Side-chain substitutions in a minibinder against a plant glutaredoxin

A cysteine, the second of an adjacent pair, sat at one edge of a largely helical site on our target, a glutaredoxin domain-containing protein from Magnoliopsida. Facing that site was a minibinder of 94 residues. All structures here were computed, and every effect on binding was judged from a prediction model's assessment of the interface, not measured.

The target sequence: MDRVMKMASERGVVIFTLNSCCMCHTVTRLFTDLGVNALVHELDHDPKGKEMEKALLKLLGKGPPVPAVFIGGKLVGGTNKVMSLHLGGELVPMIRNAGALWL

The starting binder: GPHVDIKEARKKRDRLYKRMKRILSPEKAEEVLKAMEEAIEIIKSGKVSEENFKKAALKLKSSILRLYFLWFLHLLFGGGYDSAEFWEEILEAQ

Each step altered the baseline, meaning the best binder up to that point, and substitutions were carried forward only when they improved on it.

The first step was Y68W, in the binder's fourth helix. The tyrosine lay against target M83, H86 and L87 and hydrogen-bonded to H86. The substitution was predicted to be deleterious. The variant could not be placed reliably on the target, perhaps because the larger indole fitted poorly and lacked the tyrosine hydroxyl.

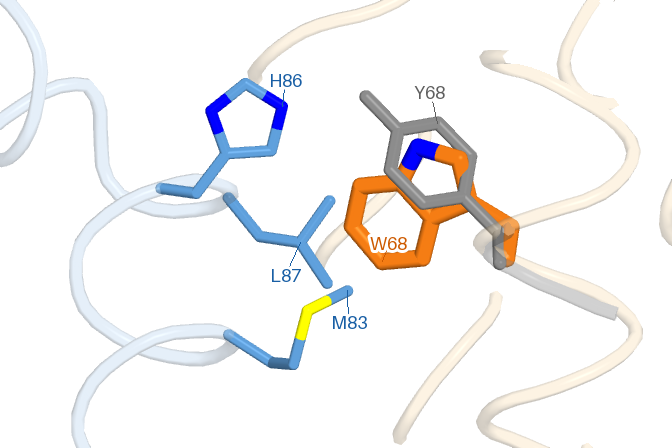
Y68W laid onto the earlier pose, with the old side chain gray, the new one orange, and target M83, H86 and L87 blue. Dashes in these pictures mark polar contacts in a single prediction; some don't hold up in repeat predictions, and the text doesn't count them.

Next came I23S/H74I. Binder I23, in the first helix, touched target L87, while binder H74, in the fourth, touched target M23. The predicted effect was negative, and no dependable pose emerged. Either substitution could have disturbed packing, and their effects could not be separated.

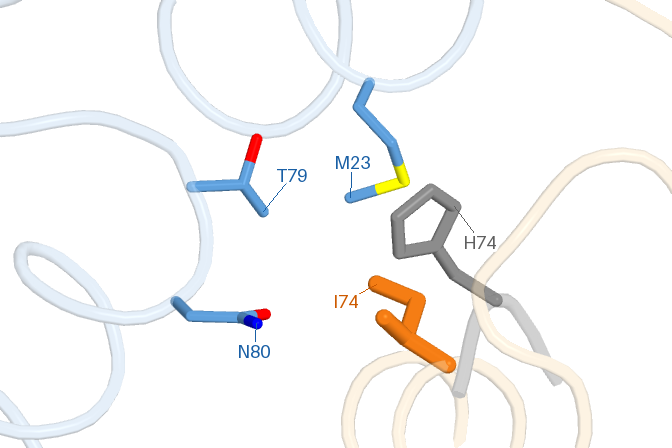
H74I beside target M23, N80 and T79.

L91E changed a fifth-helix leucine that rested on target R29 and made a backbone hydrogen bond to it. This was predicted to be neutral. The glutamate kept that bond and leaned on target H25 instead, so one side-chain contact may simply have replaced another.

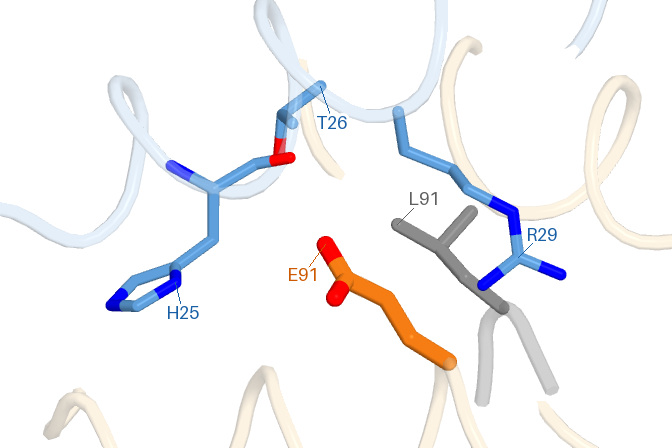
L91E with target H25, T26 and R29.

Y68E put an acid in place of the ring that met target M83, H86 and L87. Its predicted effect was negative. The binding geometry became uncertain, plausibly because a carboxylate is costly to bury against methionine and leucine.

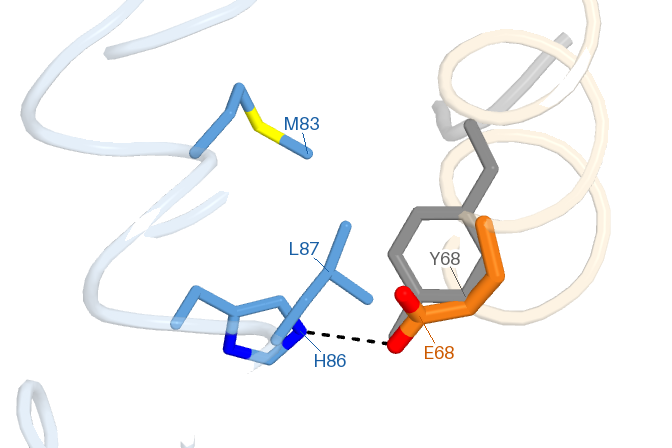
Y68E facing target M83, H86 and L87.

Y68A cut the same tyrosine, the hydrogen-bond partner of target H86, back to a methyl group. It was predicted to be deleterious, again without a trustworthy pose. With larger, charged and smaller replacements all faring worse, tyrosine's particular shape and hydroxyl seemed well matched to this patch.

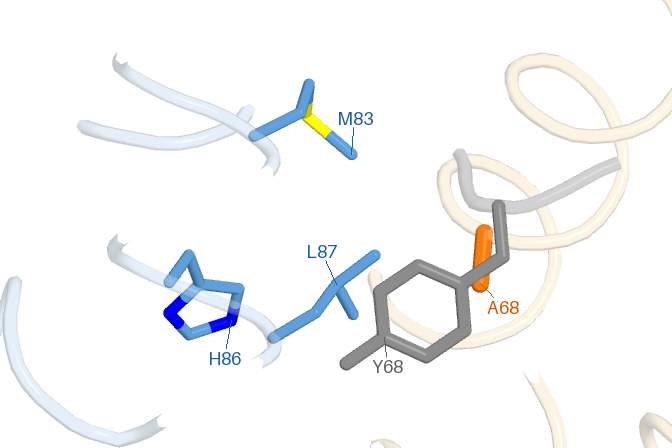
Y68A near target M83, H86 and L87.

In W71I/S83W, the original fourth-helix tryptophan contacted target N80, M83 and L87 and hydrogen-bonded to N80, whereas the loop serine only grazed target C22. The pair had a negative predicted effect and gave no reliable complex. Losing the indole was a plausible cause, although added bulk in the loop could also have mattered.

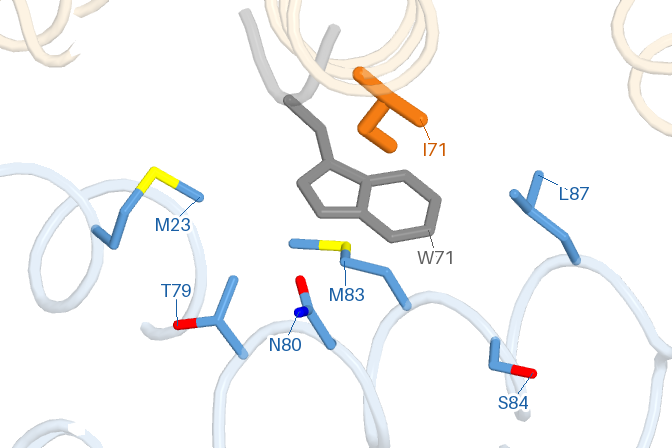
W71I among target M23, T79, N80, M83, S84 and L87.

W71L changed only the tryptophan that spanned target N80, M83 and L87. The substitution was predicted to be deleterious, and the binder's placement was unresolved. Leucine preserved hydrophobic character, which suggested that this position needed the indole's broad face, its hydrogen-bond donor, or both.

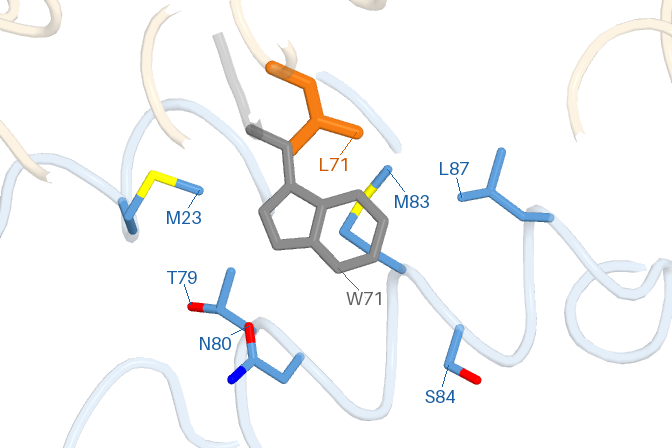
W71L with target residues including N80, M83 and L87.

M20Y replaced a first-helix methionine that scarcely reached target L87. The predicted effect was neutral. The tyrosine settled against that leucine and binder W71 reached target T79, but binder I23 and Y68 lost their packing with target L87, as did binder R19 with target S84. Gains and losses apparently cancelled.

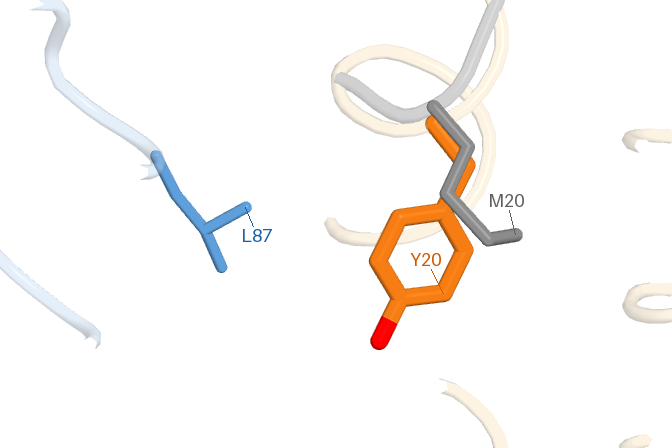
M20Y beside target L87, with the old binder laid onto the new pose.

M20W/L91E altered both the methionine skimming target L87 and the leucine lying on target R29. Together they were predicted to be deleterious, leaving no dependable pose. Since L91E alone had been neutral, suspicion fell on the tryptophan, perhaps too large where tyrosine had fitted, or on the combination.

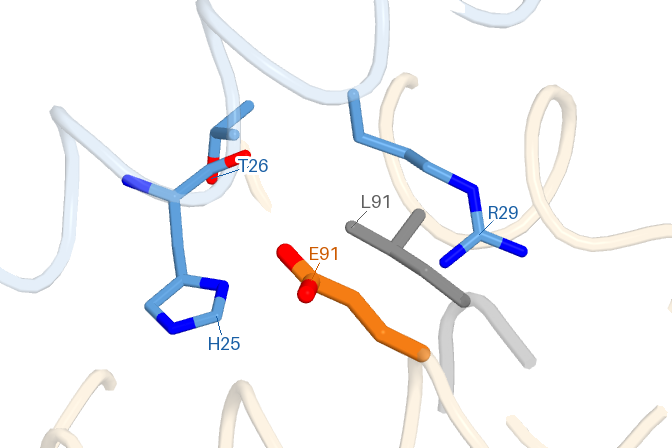
L91E from the paired substitution, with target H25, T26 and R29.

With the starting binder still the baseline, I64M replaced a fourth-helix isoleucine that only brushed target L30 and D33. The predicted effect was strongly positive, and this variant became the baseline. Methionine made firmer contact with target L30. A side chain without a branch next to the backbone may have sat more comfortably at this point in the helix.

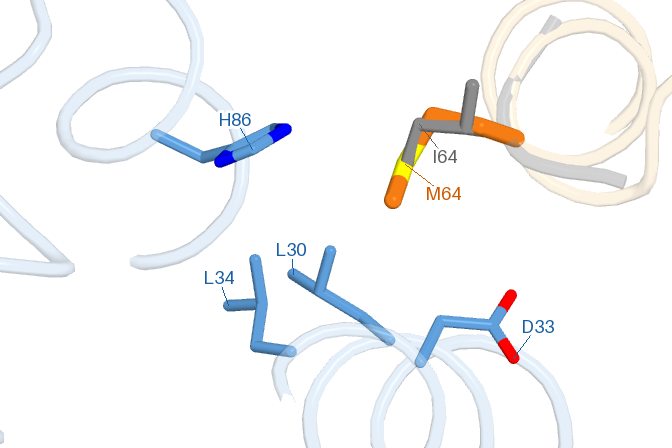
I64M among target L30, D33, L34 and H86.

R19E reversed the charge of a first-helix arginine that hydrogen-bonded to target S84 and lay against both S84 and L87. It was predicted to be strongly deleterious. The glutamate retained only the contact with target L87. Either the lost serine interaction or the new negative charge might have been responsible, and this step alone could not distinguish them.

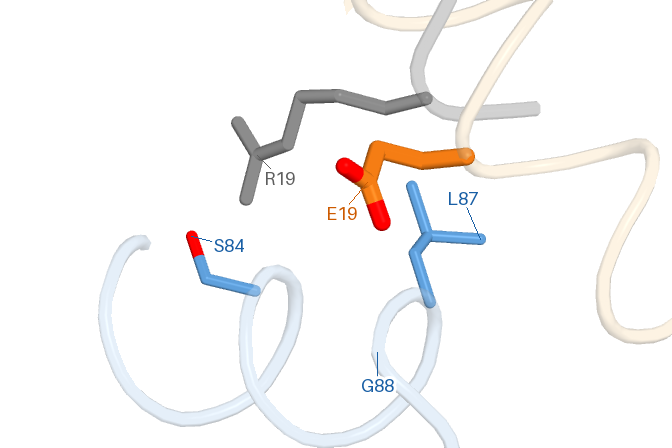
R19E next to target S84, L87 and G88.

Y81T exchanged a binder loop tyrosine that had no consistent contact with the target. The change was predicted to be neutral. Threonine made no lasting contact either, as might be expected outside the interface.

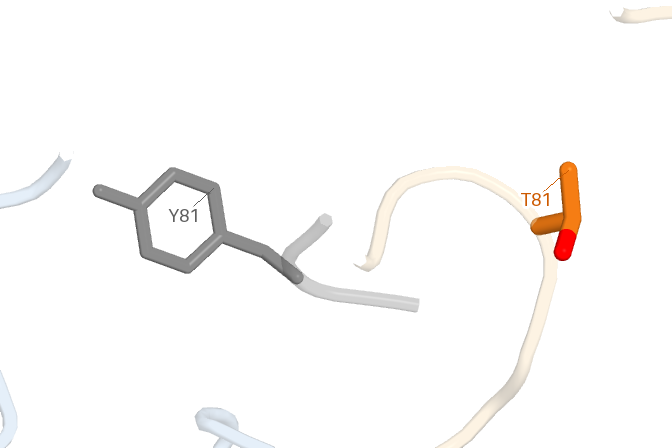
Y81T with the old binder laid onto the new pose and no target residue close enough to draw.

L67I moved the branch point of a fourth-helix side chain nestled against target T26, R29 and L30. This was predicted to be strongly beneficial, and it joined I64M in the baseline. Isoleucine kept those neighbors and also reached target M83. Because the two side chains are isomers, the gain probably came from shape, with isoleucine better bridging the two helical stretches of the site.

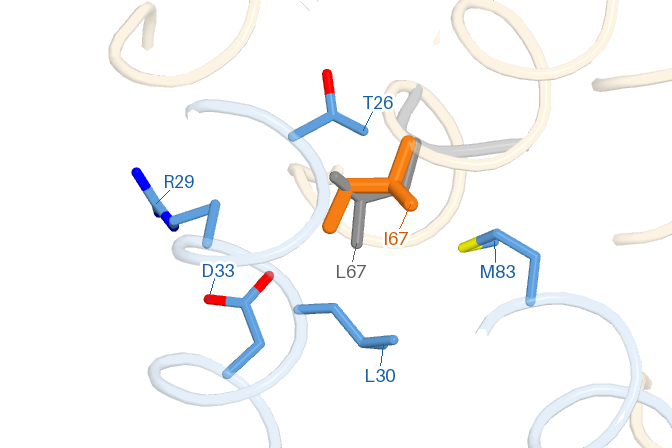
L67I surrounded by target T26, R29, L30, D33 and M83.

M64L revisited the methionine, which now lay against target L30 and D33. The predicted effect was neutral, so methionine stayed. Leucine only skimmed target L30, D33 and H86. Hydrogen bonds from binder S63 to target R29 and binder E88 to target H25 disappeared, along with packing between binder Y68 and target H86. The contacts did not explain this tolerance, though leucine, like methionine, lacks isoleucine's branch beside the backbone.

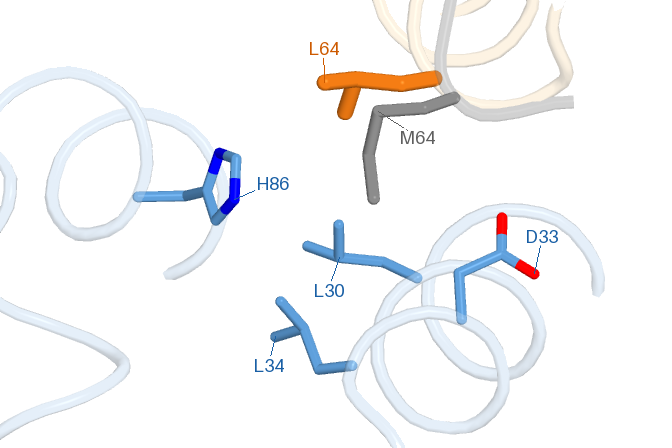
M64L with target L30, D33, L34 and H86.

W87A removed a fifth-helix indole that covered target C22, M23 and T26. It was predicted to be beneficial and was carried forward. Alanine touched only target C22, but binder L70 now reached target T26 and binder D82 reached target C22, while binder L91 lost target H25. The smaller residue may have let its neighbors approach the target more closely.

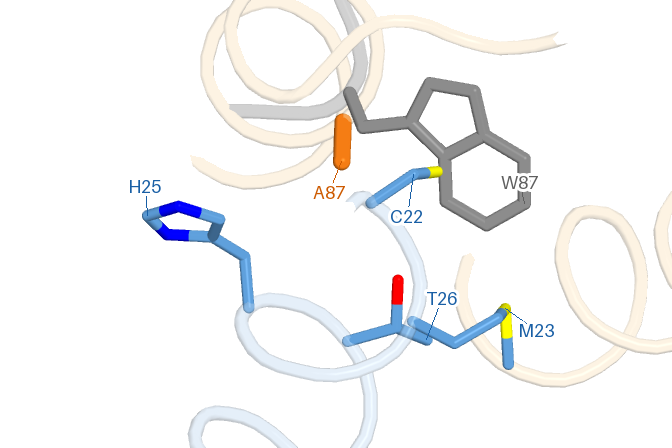
W87A opposite target C22, M23, H25 and T26.

D82F/E88K replaced two binder acids, a loop aspartate touching target C22 and a fifth-helix glutamate that contacted and hydrogen-bonded to target H25. The predicted effect was positive, and both entered the baseline. Phenylalanine lay against the cysteine, and lysine stayed against the histidine without the hydrogen bond. A nonpolar partner for cysteine or the reduced negative charge could have helped, but neither substitution was tested alone.

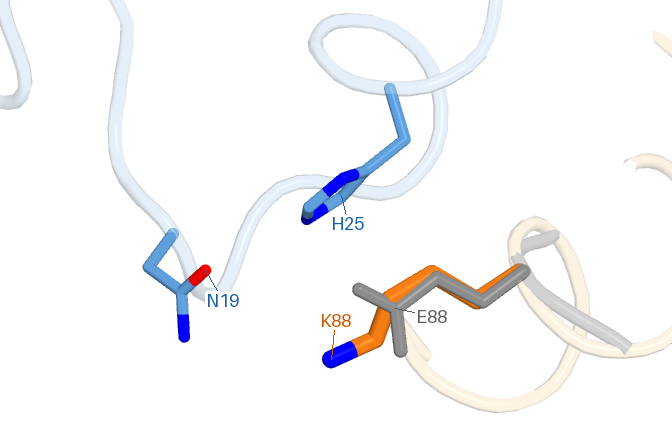
E88K near target N19 and H25.

L91W enlarged the leucine that now touched target T26 and R29 and still made its backbone hydrogen bond to R29. The substitution was predicted to be deleterious. Tryptophan kept the packing but lost the bond, and farther away binder R19 lost target L87 and binder I23 lost target H86. The bulky ring may have tilted the binder.

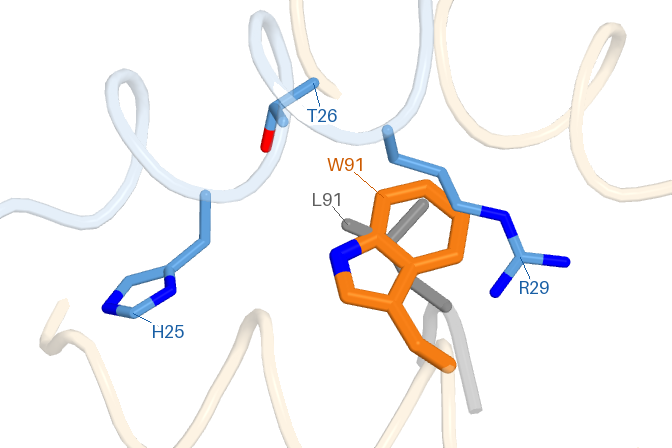
L91W alongside target H25, T26 and R29.

R19S shortened the arginine that touched target S84 and L87 and hydrogen-bonded to S84. Its predicted effect was neutral, and arginine was retained. Serine kept only the contact with target L87, just as glutamate had. Although the baselines differed, this pointed to negative charge, more than the missing hydrogen bond, as the trouble with R19E.

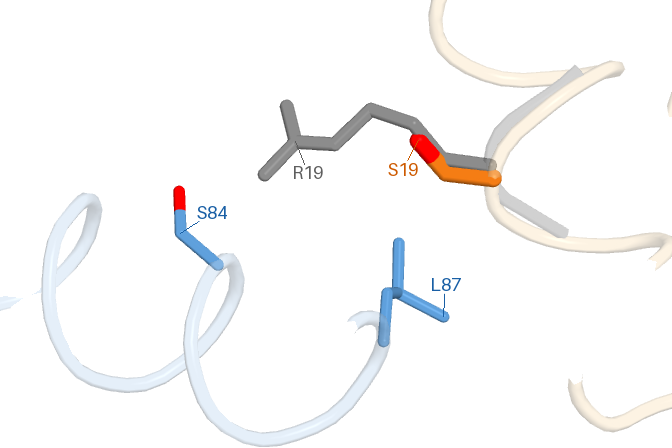
R19S beside target S84 and L87.

A87T added a little bulk and a hydroxyl to the alanine resting on target C22. It was predicted to be neutral, so alanine remained. Threonine still met the cysteine, but binder F82 no longer did. Binder L91 traded target T26 for H25, and binder M20 lost target L87. The position seemed able to accommodate a modest side chain through small rearrangements.

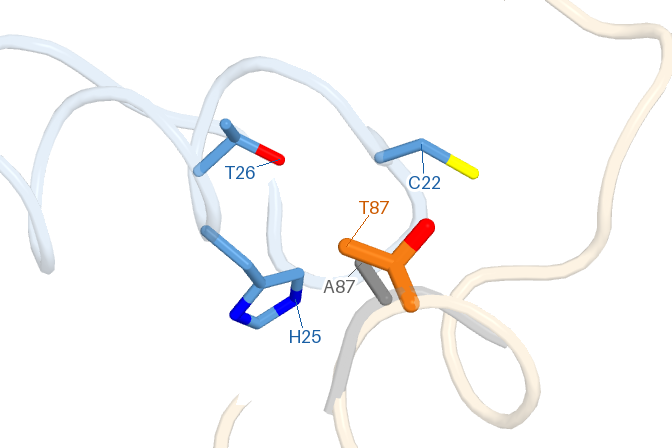
A87T with target C22, H25 and T26.

The best design overall carried I64M/L67I/D82F/W87A/E88K. Its interface was modelled with confidence and was predicted to be far better than that of the starting binder.

Its sequence: GPHVDIKEARKKRDRLYKRMKRILSPEKAEEVLKAMEEAIEIIKSGKVSEENFKKAALKLKSSMLRIYFLWFLHLLFGGGYFSAEFAKEILEAQ

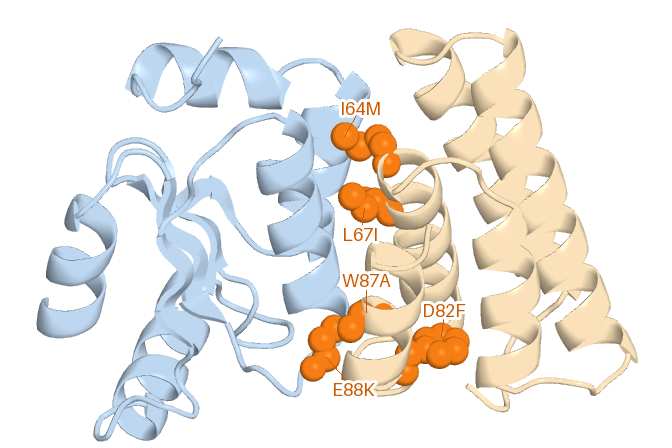
The whole final complex, with the target pale blue, the binder pale orange, and side chains that differ from the start as orange spheres.

Taken together, the predictions favored an interface carried by the binder's fourth helix. They preferred tyrosine at binder position 68 and tryptophan at 71, each covering target M83 and L87 while hydrogen-bonding to target H86 and N80, respectively. Around target L30, the shape of the aliphatic side chains appeared to matter, with isoleucine preferred at binder position 67 and methionine or leucine at 64.

Near target C22 and H25, the predictions favored a small residue at binder position 87, either alanine or threonine, together with the pair F82 and K88. At binder position 91, leucine and glutamate both preserved the backbone hydrogen bond to target R29, and at position 19 either arginine or serine served. The changes to avoid in the binder, as modelled, were replacing Y68 or W71, putting glutamate at 19, and placing tryptophan at 87 or 91.